Client: My target is the bacterial ribonuclease VapC: MKLVDTSSWVEYLRDRESEAGDTVEVLVLSGEAAWCDITLVELWQGVRGAREKRELAAMEDEIEHVPVDATVWRLASKLALRSREKGLTVPLSDLVIAACAVAHGLELEHCDKHFDALLPLAKAL

My starting design is an 87-residue minibinder: SIKEFTKEDLEKLNKTEDKLIDVGIMYKKAKNKEDLKKIHKKYIEALKELFELKKTYKENPKTQEVLKLAMMLRPIIVRIQRIERQN

This is the structural model for those sequences.
Amino acid sequence: MKLVDTSSWVEYLRDRESEAGDTVEVLVLSGEAAWCDITLVELWQGVRGAREKRELAAMEDEIEHVPVDATVWRLASKLALRSREKGLTVPLSDLVIAACAVAHGLELEHCDKHFDALLPLAKAL
Amino acid sequence: SIKEFTKEDLEKLNKTEDKLIDVGIMYKKAKNKEDLKKIHKKYIEALKELFELKKTYKENPKTQEVLKLAMMLRPIIVRIQRIERQN
């Protein structure tokens, strides 16, 4: 099971025929795709019309939800401080998503370069 | 445009299709979680092979037939994953 970031979900939902979109499609078809609720909120915020709305609604029942629990929030707080110490400016959502992946021992599927720096920092904490 | 399979790539597609057929057969015979893990792994392997071929042969009807088979098997995989998550 892999946690999938918003950036990769967008590639899948928009039918971009990209490597990122194909990777997510394999994860969905194999039942290995998961998200946390921050990602779901971001996807609803950016949804672009009737097809995407219908697909996203259907996915809510099928895609595994990974909880943003107290452990995730604690790790996200530590990561926020650590990323600032390293001079990284990243969205709050990326901090929570990276912390969620590491706290639950999941690999993260993404196409956002912020995670290249965040994931090693989170794993070291 | 439709790209025709090389002999080698058609053999790969046929082996991938055989793996997907085996998934259905293995599921009917499955007795325990270890059997379900083998089924799930075989499906993932077949999907990865299929999506590699899809890069070149997406519009070829044979590729689309095998993709359709993979989609028809998805309810089995969802059920396996739900069972694997239960304690």

How does it sit?

Consultant: Every structure and effect here is predicted; none comes from a binding measurement. The binder's second and third helices lie against a target helix. Binder Y43, L47, F51 and I77 cover the target's stretch from D22 to S30, while binder H40, R74 and Q81 hydrogen-bond to the backbone around that helix's end. Binder K54, K58 and R74 form salt bridges with acidic target residues.

Client: Binder Y43 rests on target S30, and K54 pairs with target D22 and E25. How does Y43W/K54H rank against the start?

Consultant: Below it in predicted binding, with no reliable pose. Mostly uncharged histidine probably gives up the salt bridges, though tryptophan's bulk could also matter. The start remains the parent sequence, the best design so far.

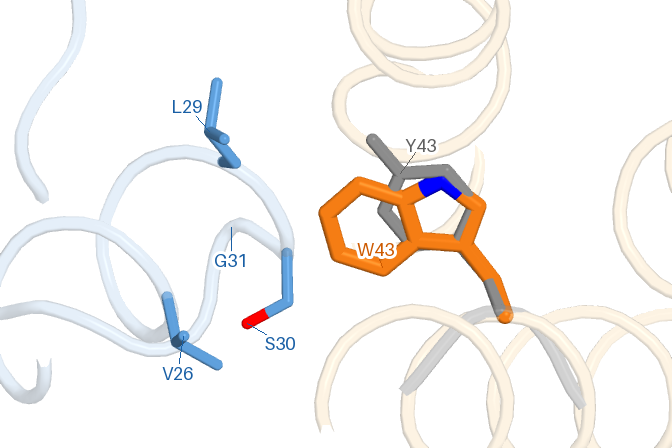
Y43W is overlaid on the earlier pose near target V26, L29 and S30, with the old side chain gray, the new one orange and target residues blue. Each close-up shows one of several predicted models, with close polar atoms joined by dashes; the description keeps to bonds found in a majority of the models.

Client: Binder Y27 has no steady contact, I44 grazes target S30 and E32, and R74 meets target V28, L29 and E62. What's the predicted effect of Y27D/I44Y/R74K?

Consultant: Positive, so this becomes the parent sequence. Binder Y44 spreads over target V26, L27, S30 and E32, K74 keeps target L29 and E62, and D27 has no steady partner. Binder K55 and M71 also gain target E19 and L29, respectively. Broader packing may help, but no mutation is tested alone.

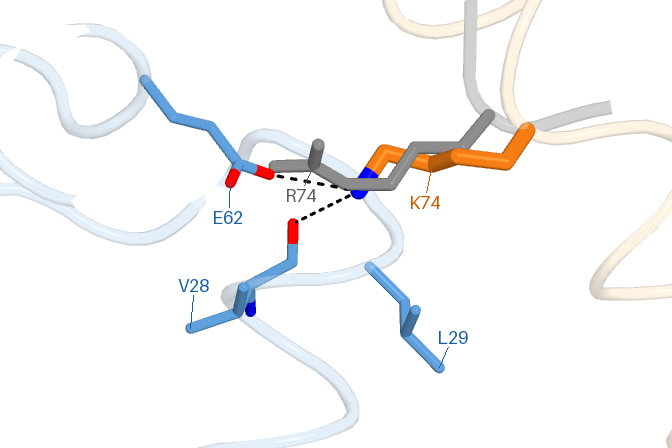
R74K is shown beside target V28, L29 and E62.

Client: Binder K55 pairs with target E19, and K74 with target E62. Would K55I/K74Q be preferred?

Consultant: No, the parent sequence is predicted to bind better. The variant's placement is uncertain, but removing positive charges beside an acidic surface plausibly costs attraction.

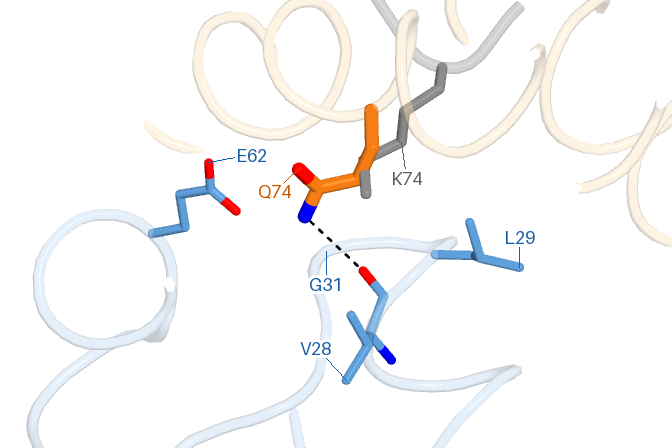
K74Q is shown with target V28, L29, G31 and E62.

Client: Binder H40 hydrogen-bonds to target S30 and E32, Y44 covers both, and F51 lies across target D22, E25, V26 and L29. Does H40N/Y44Q/F51Y hold on any differently?

Consultant: Yes, it is expected to lose hold, and no dependable pose emerges. Smaller or more polar side chains may spoil the packing.

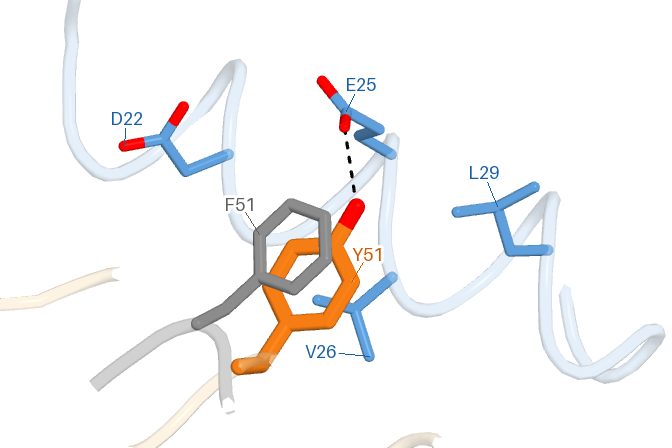
F51Y appears against target D22, E25, V26 and L29.

Client: Binder K54 pairs with target D22, and Q81 touches target G31. Is K54R/Q81K predicted to strengthen or weaken binding?

Consultant: Neither; it stays about the same, and the parent sequence stands. Binder R54 only brushes target E25, K81 still touches target G31, and H40 gains packing against target E32. The bridge to target D22 seems dispensable here, or its loss is offset.

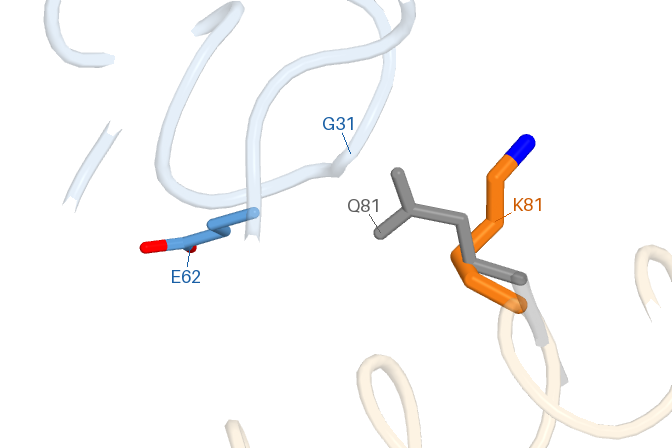
Q81K is shown near target G31 and E62.

Client: Binder L47 sits on target L29 and S30, Q81 touches target G31, and R85 engages target E64 and the E62 backbone. Tighter or looser after L47H/Q81E/R85M?

Consultant: Much looser, by prediction, with no trustworthy pose. Likely causes are a polar ring on a greasy patch and a more negative binder surface facing target glutamates.

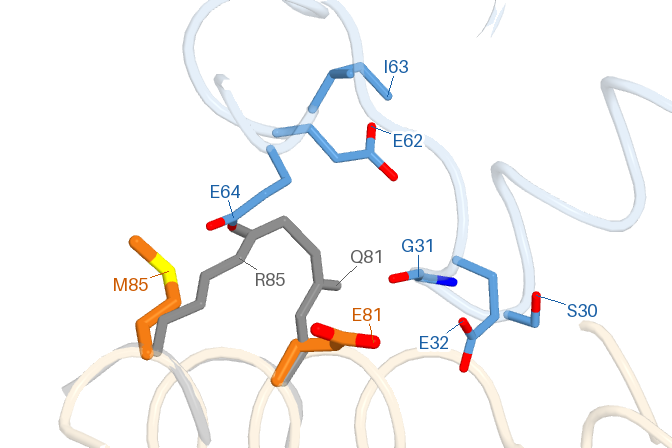
Q81E and R85M are overlaid on the earlier pose near target G31, E32, E62 and E64.

Client: Binder K74 contacts target L29 and E62, and Q81 still meets target G31. Where does K74R/Q81M rank?

Consultant: Above the parent sequence in predicted binding, so it takes over. Binder R74 keeps those contacts and hydrogen-bonds to the backbone of target V28 and L29. Binder M81 rests on target G31, and L47 regains target V26. Arginine's extra hydrogen-bond donors may help, as may methionine's nonpolar surface.

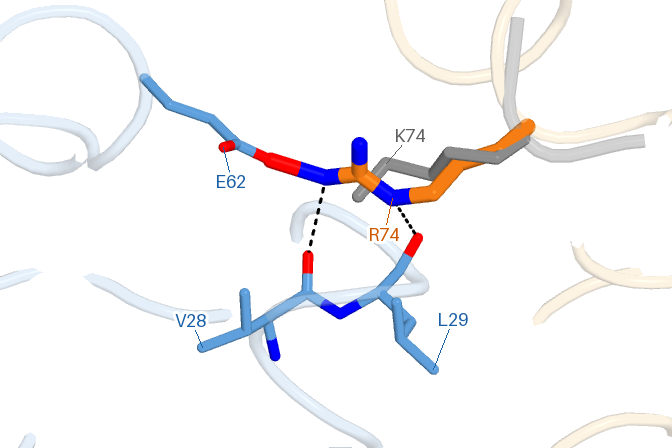
K74R appears beside target V28, L29 and E62.

Client: Binder F51 covers target D22, E25, V26 and L29, and R85 holds target E62 and E64. What's the effect of F51K/R85K, in brief?

Consultant: Strongly negative in the prediction, leaving no credible pose. Both the flat aromatic surface and arginine's backbone hydrogen bond may be hard for lysine to replace.

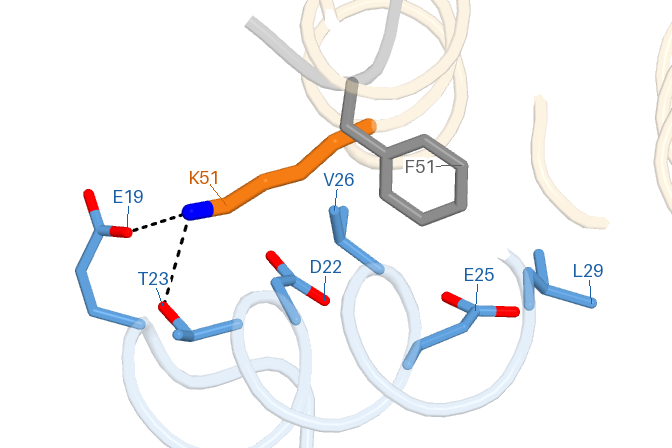
F51K is shown among target E19, D22, E25, V26 and L29.

Client: Binder L47 nestles against target V26 and L29, and K58 pairs with target E17. Is L47F/K58L preferable?

Consultant: No, the parent sequence is predicted to bind far better. Without a reliable pose, I can only suggest that phenylalanine crowds the site or that the lost charge matters.

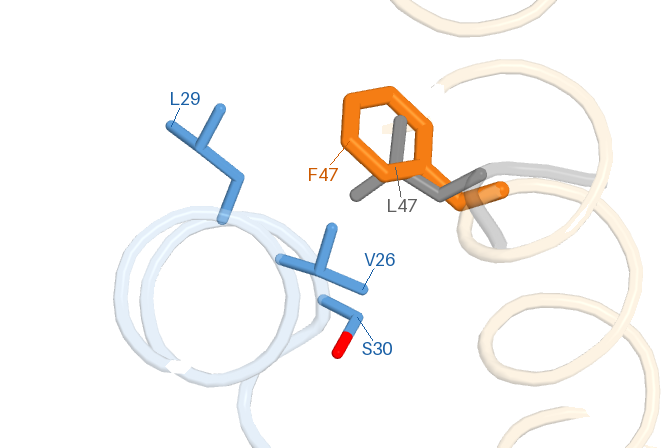
L47F appears beside target V26, L29 and S30.

Client: Binder Y44 spans target V26, L27, S30 and E32, and R85 engages target E62 and E64. If we swap in Y44I/R85K, does the hold change?

Consultant: Yes, the modelled hold weakens. Binder I44 reaches only target S30 and E32, K85 keeps only the bridge to target E64, and R74 loses its hydrogen bond to target L29. Either mutation could be responsible.

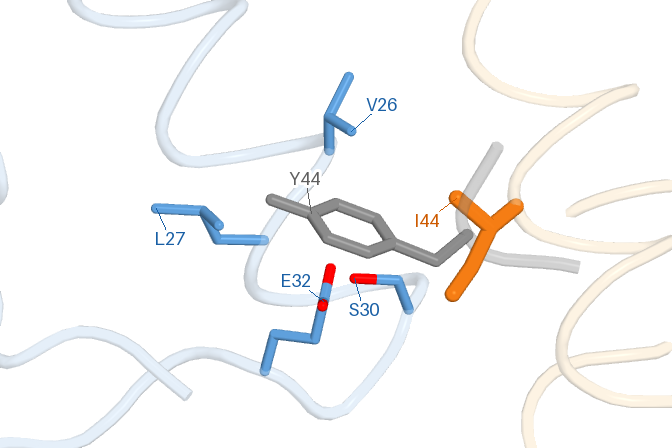
Y44I is shown with target V26, L27, S30 and E32.

Client: Binder K48 skims target V26, F51 lies along the target helix, and K54 pairs with target D22. Should K48R/F51R/K54R strengthen or weaken binding?

Consultant: It is predicted to weaken it greatly, with no clear pose. Since K54R appears in an earlier neutral variant and K48R is conservative, losing the ring is my main suspect.

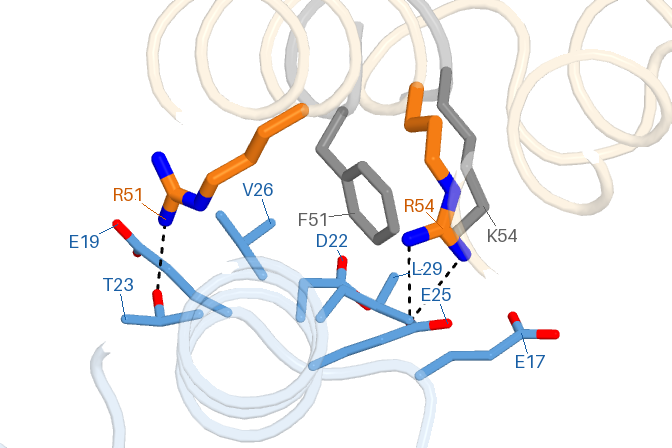
F51R and K54R appear near target E17, D22, E25 and V26.

Client: Binder Y44 and L47 share target V26, and L47 also touches target L29. Tighter or looser after Y44N/L47M?

Consultant: Far looser, as computed, and the placement is unresolved. Asparagine offers much less packing surface, and flexible methionine may fit less well than leucine.

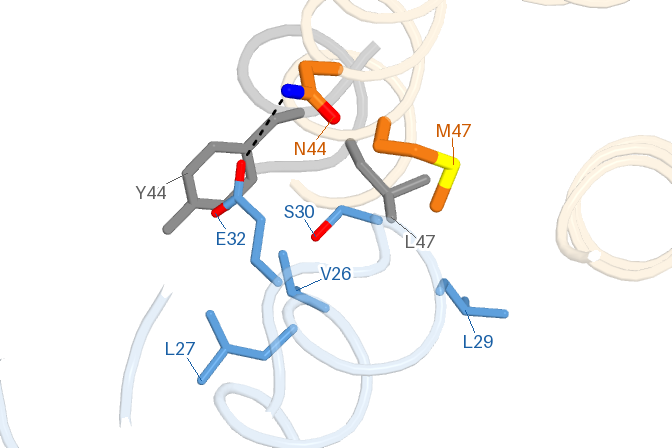
Y44N and L47M are shown against target V26, L27, L29, S30 and E32.

Client: Binder K58 and R85 form salt bridges with target E17 and E64, respectively. How does K58N/R85Y rank?

Consultant: Far below the parent sequence in predicted binding. No convincing pose appears, perhaps because charge pairs vanish from both ends of the interface.

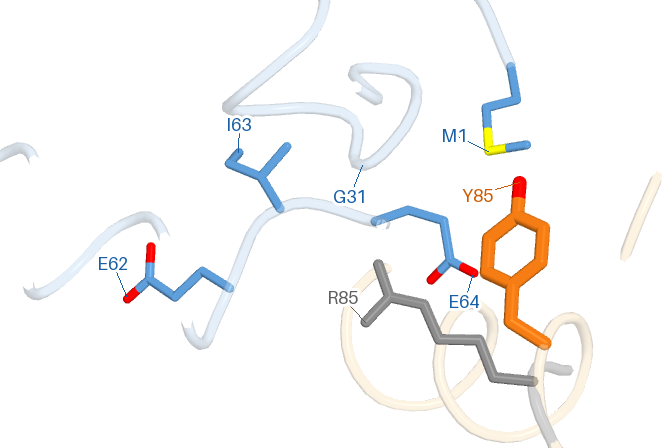
R85Y appears near target E62, I63 and E64.

Client: Binder Y44 covers target V26, L27, S30 and E32, while K54 pairs with target D22. What's the short verdict on Y44F/K54L?

Consultant: Sharply negative for predicted binding, with no settled pose. The missing hydroxyl or lost charge could matter, but the contacts don't explain so large a drop.

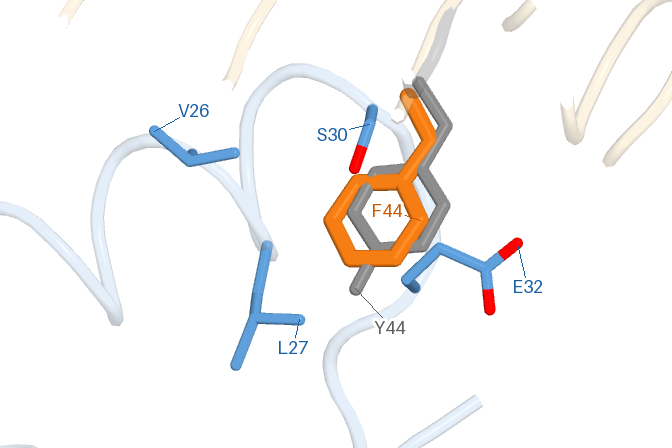
Y44F is shown beside target V26, L27, S30 and E32.

Client: Binder M71 touches target L29, and R74 bonds to target E62 and the backbone of V28 and L29. Would M71K/R74N be preferred?

Consultant: Yes, it is predicted to bind better and becomes the parent sequence. Binder K71 pairs with target E25, while N74 retains the packing and backbone hydrogen bond at target L29. The new salt bridge may outweigh the lost one.

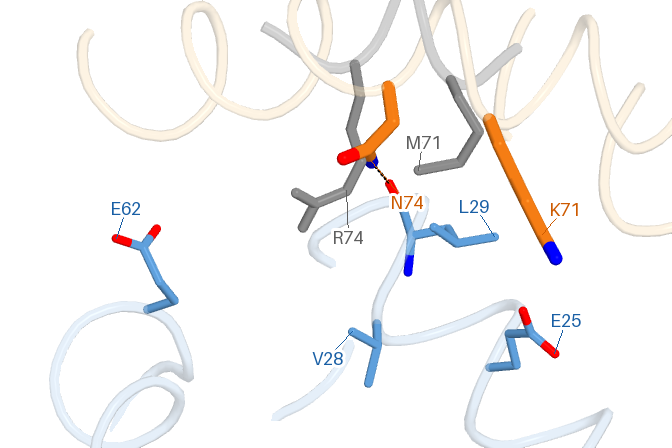
M71K and R74N appear with target E25, V28, L29 and E62.

Client: Binder L47 sits against target V26 and L29, and R82 hardly reaches target E62. Does L47E/R82A change the hold?

Consultant: Yes, it is expected to lose much of its hold, and cannot be placed reliably. Burying a carboxylate against nonpolar side chains is probably costly, though R82A may contribute.

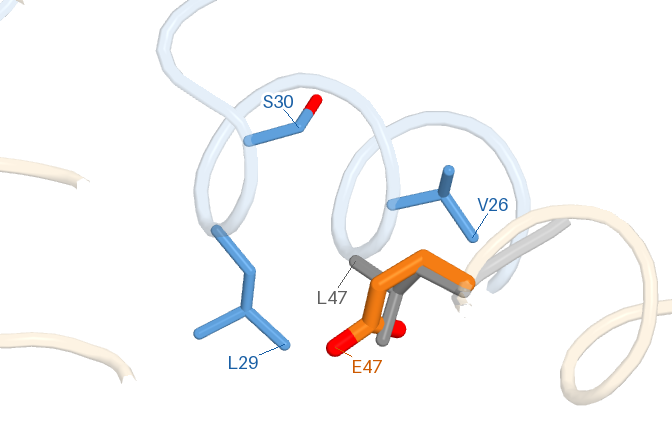
L47E is overlaid on the earlier pose beside target V26, L29 and S30.

Client: With binder L47 on that same patch and R85 paired with target E64, does L47S/R85H strengthen or weaken binding?

Consultant: It is predicted to weaken it severely, with no firm pose. Serine probably leaves the patch uncovered, and histidine is a poor salt-bridge partner.

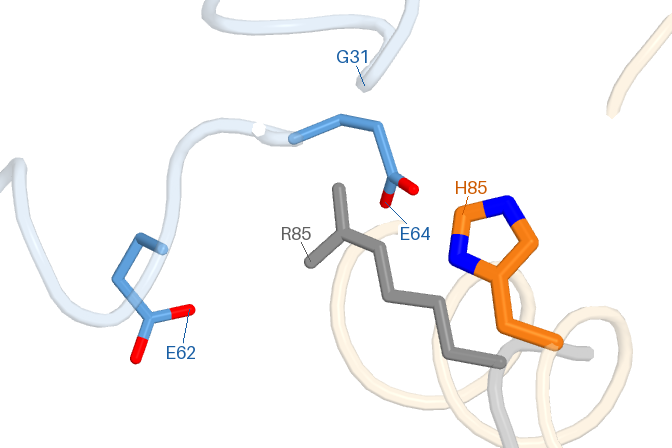
R85H is overlaid on the earlier pose near target G31, E62 and E64.

Client: Binder K48 grazes target V26, and F51 covers target D22, E25 and V26. Tighter or looser after K48T/F51K?

Consultant: Looser, by prediction. Binder T48 still only grazes target V26, while K51 pairs with target E19 and lies along target D22, T23 and V26. Binder E52 also comes near target E19, a like charge. The new salt bridge apparently cannot make up for that and the lost ring.

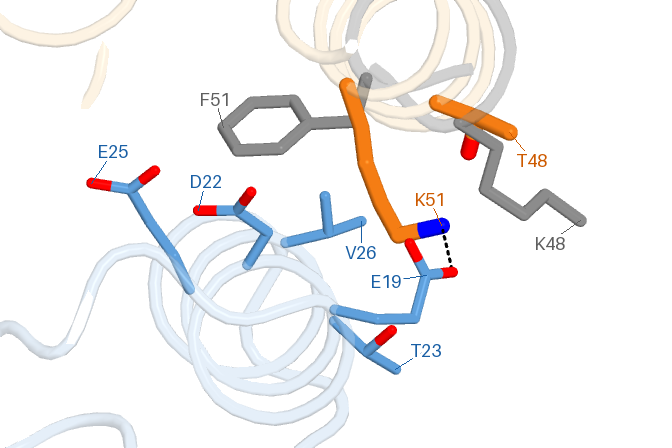
K48T and F51K are shown with target E19, D22, T23, E25 and V26.

Client: Binder Y44 touches target V26, S30 and E32, and N74 hydrogen-bonds to target L29. How does Y44I/N74R rank?

Consultant: Far above the parent sequence in predicted binding, so it is kept. The pose shifts: binder I44 rests on target L29 and S30, while R74 hydrogen-bonds to target Y12, pairs with target E25 and lies against target L29. Binder H40 trades target S30 and E32 for the L29 backbone. Y44I also appears in an earlier losing variant, so its value probably depends on the accompanying residues and the pose.

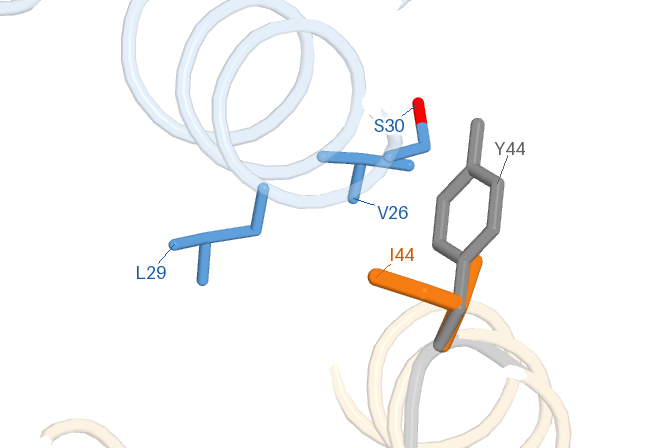
Y44I is shown near target V26, L29 and S30, with the old binder laid onto the new pose.

Client: Which design comes out best overall?

Consultant: That variant, with a confidently modelled interface and far better predicted binding than the start: SIKEFTKEDLEKLNKTEDKLIDVGIMDKKAKNKEDLKKIHKKYIEALKELFELKKTYKENPKTQEVLKLAKMLRPIIVRIMRIERQN

Its net mutations are Y27D/M71K/Q81M, since positions 44 and 74 return to their original residues. Of the changed residues, only M81 has a steady contact, on target L29, so the contacts don't fully explain the gain.

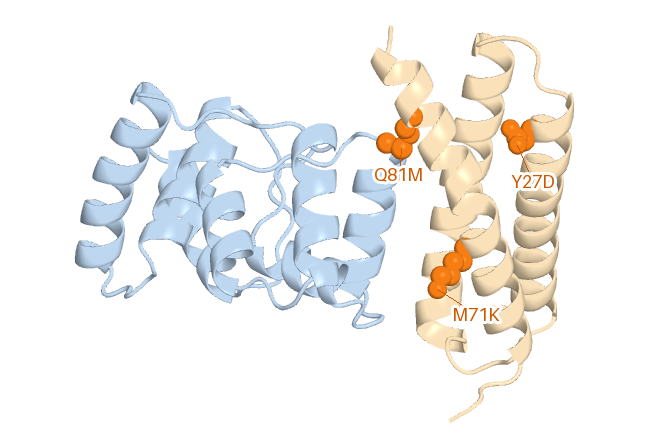
The final complex shows the target in pale blue and the binder in pale orange, with side chains that differ from the start as orange spheres.

Client: So what does this target want from a binder?

Consultant: The predictions favor a nonpolar center over target V26 and L29: leucine at binder position 47 and phenylalanine at 51, supported by I44, I77 and M81. Around it, they favor positive side chains facing target acids: binder K54 at target D22, R74 at target E25, and R82 and R85 by target E62. Binder H40 and K58 add hydrogen bonds to the target backbone.

Every variant replacing binder L47, F51, K58 or R85 fares worse, though always alongside other mutations. The predictions therefore argue against putting polar or charged residues in the center, or broadly stripping positive charge from the rim. Binder positions 44 and 74 are best judged in context, with isoleucine and arginine favored once K71 and M81 are present.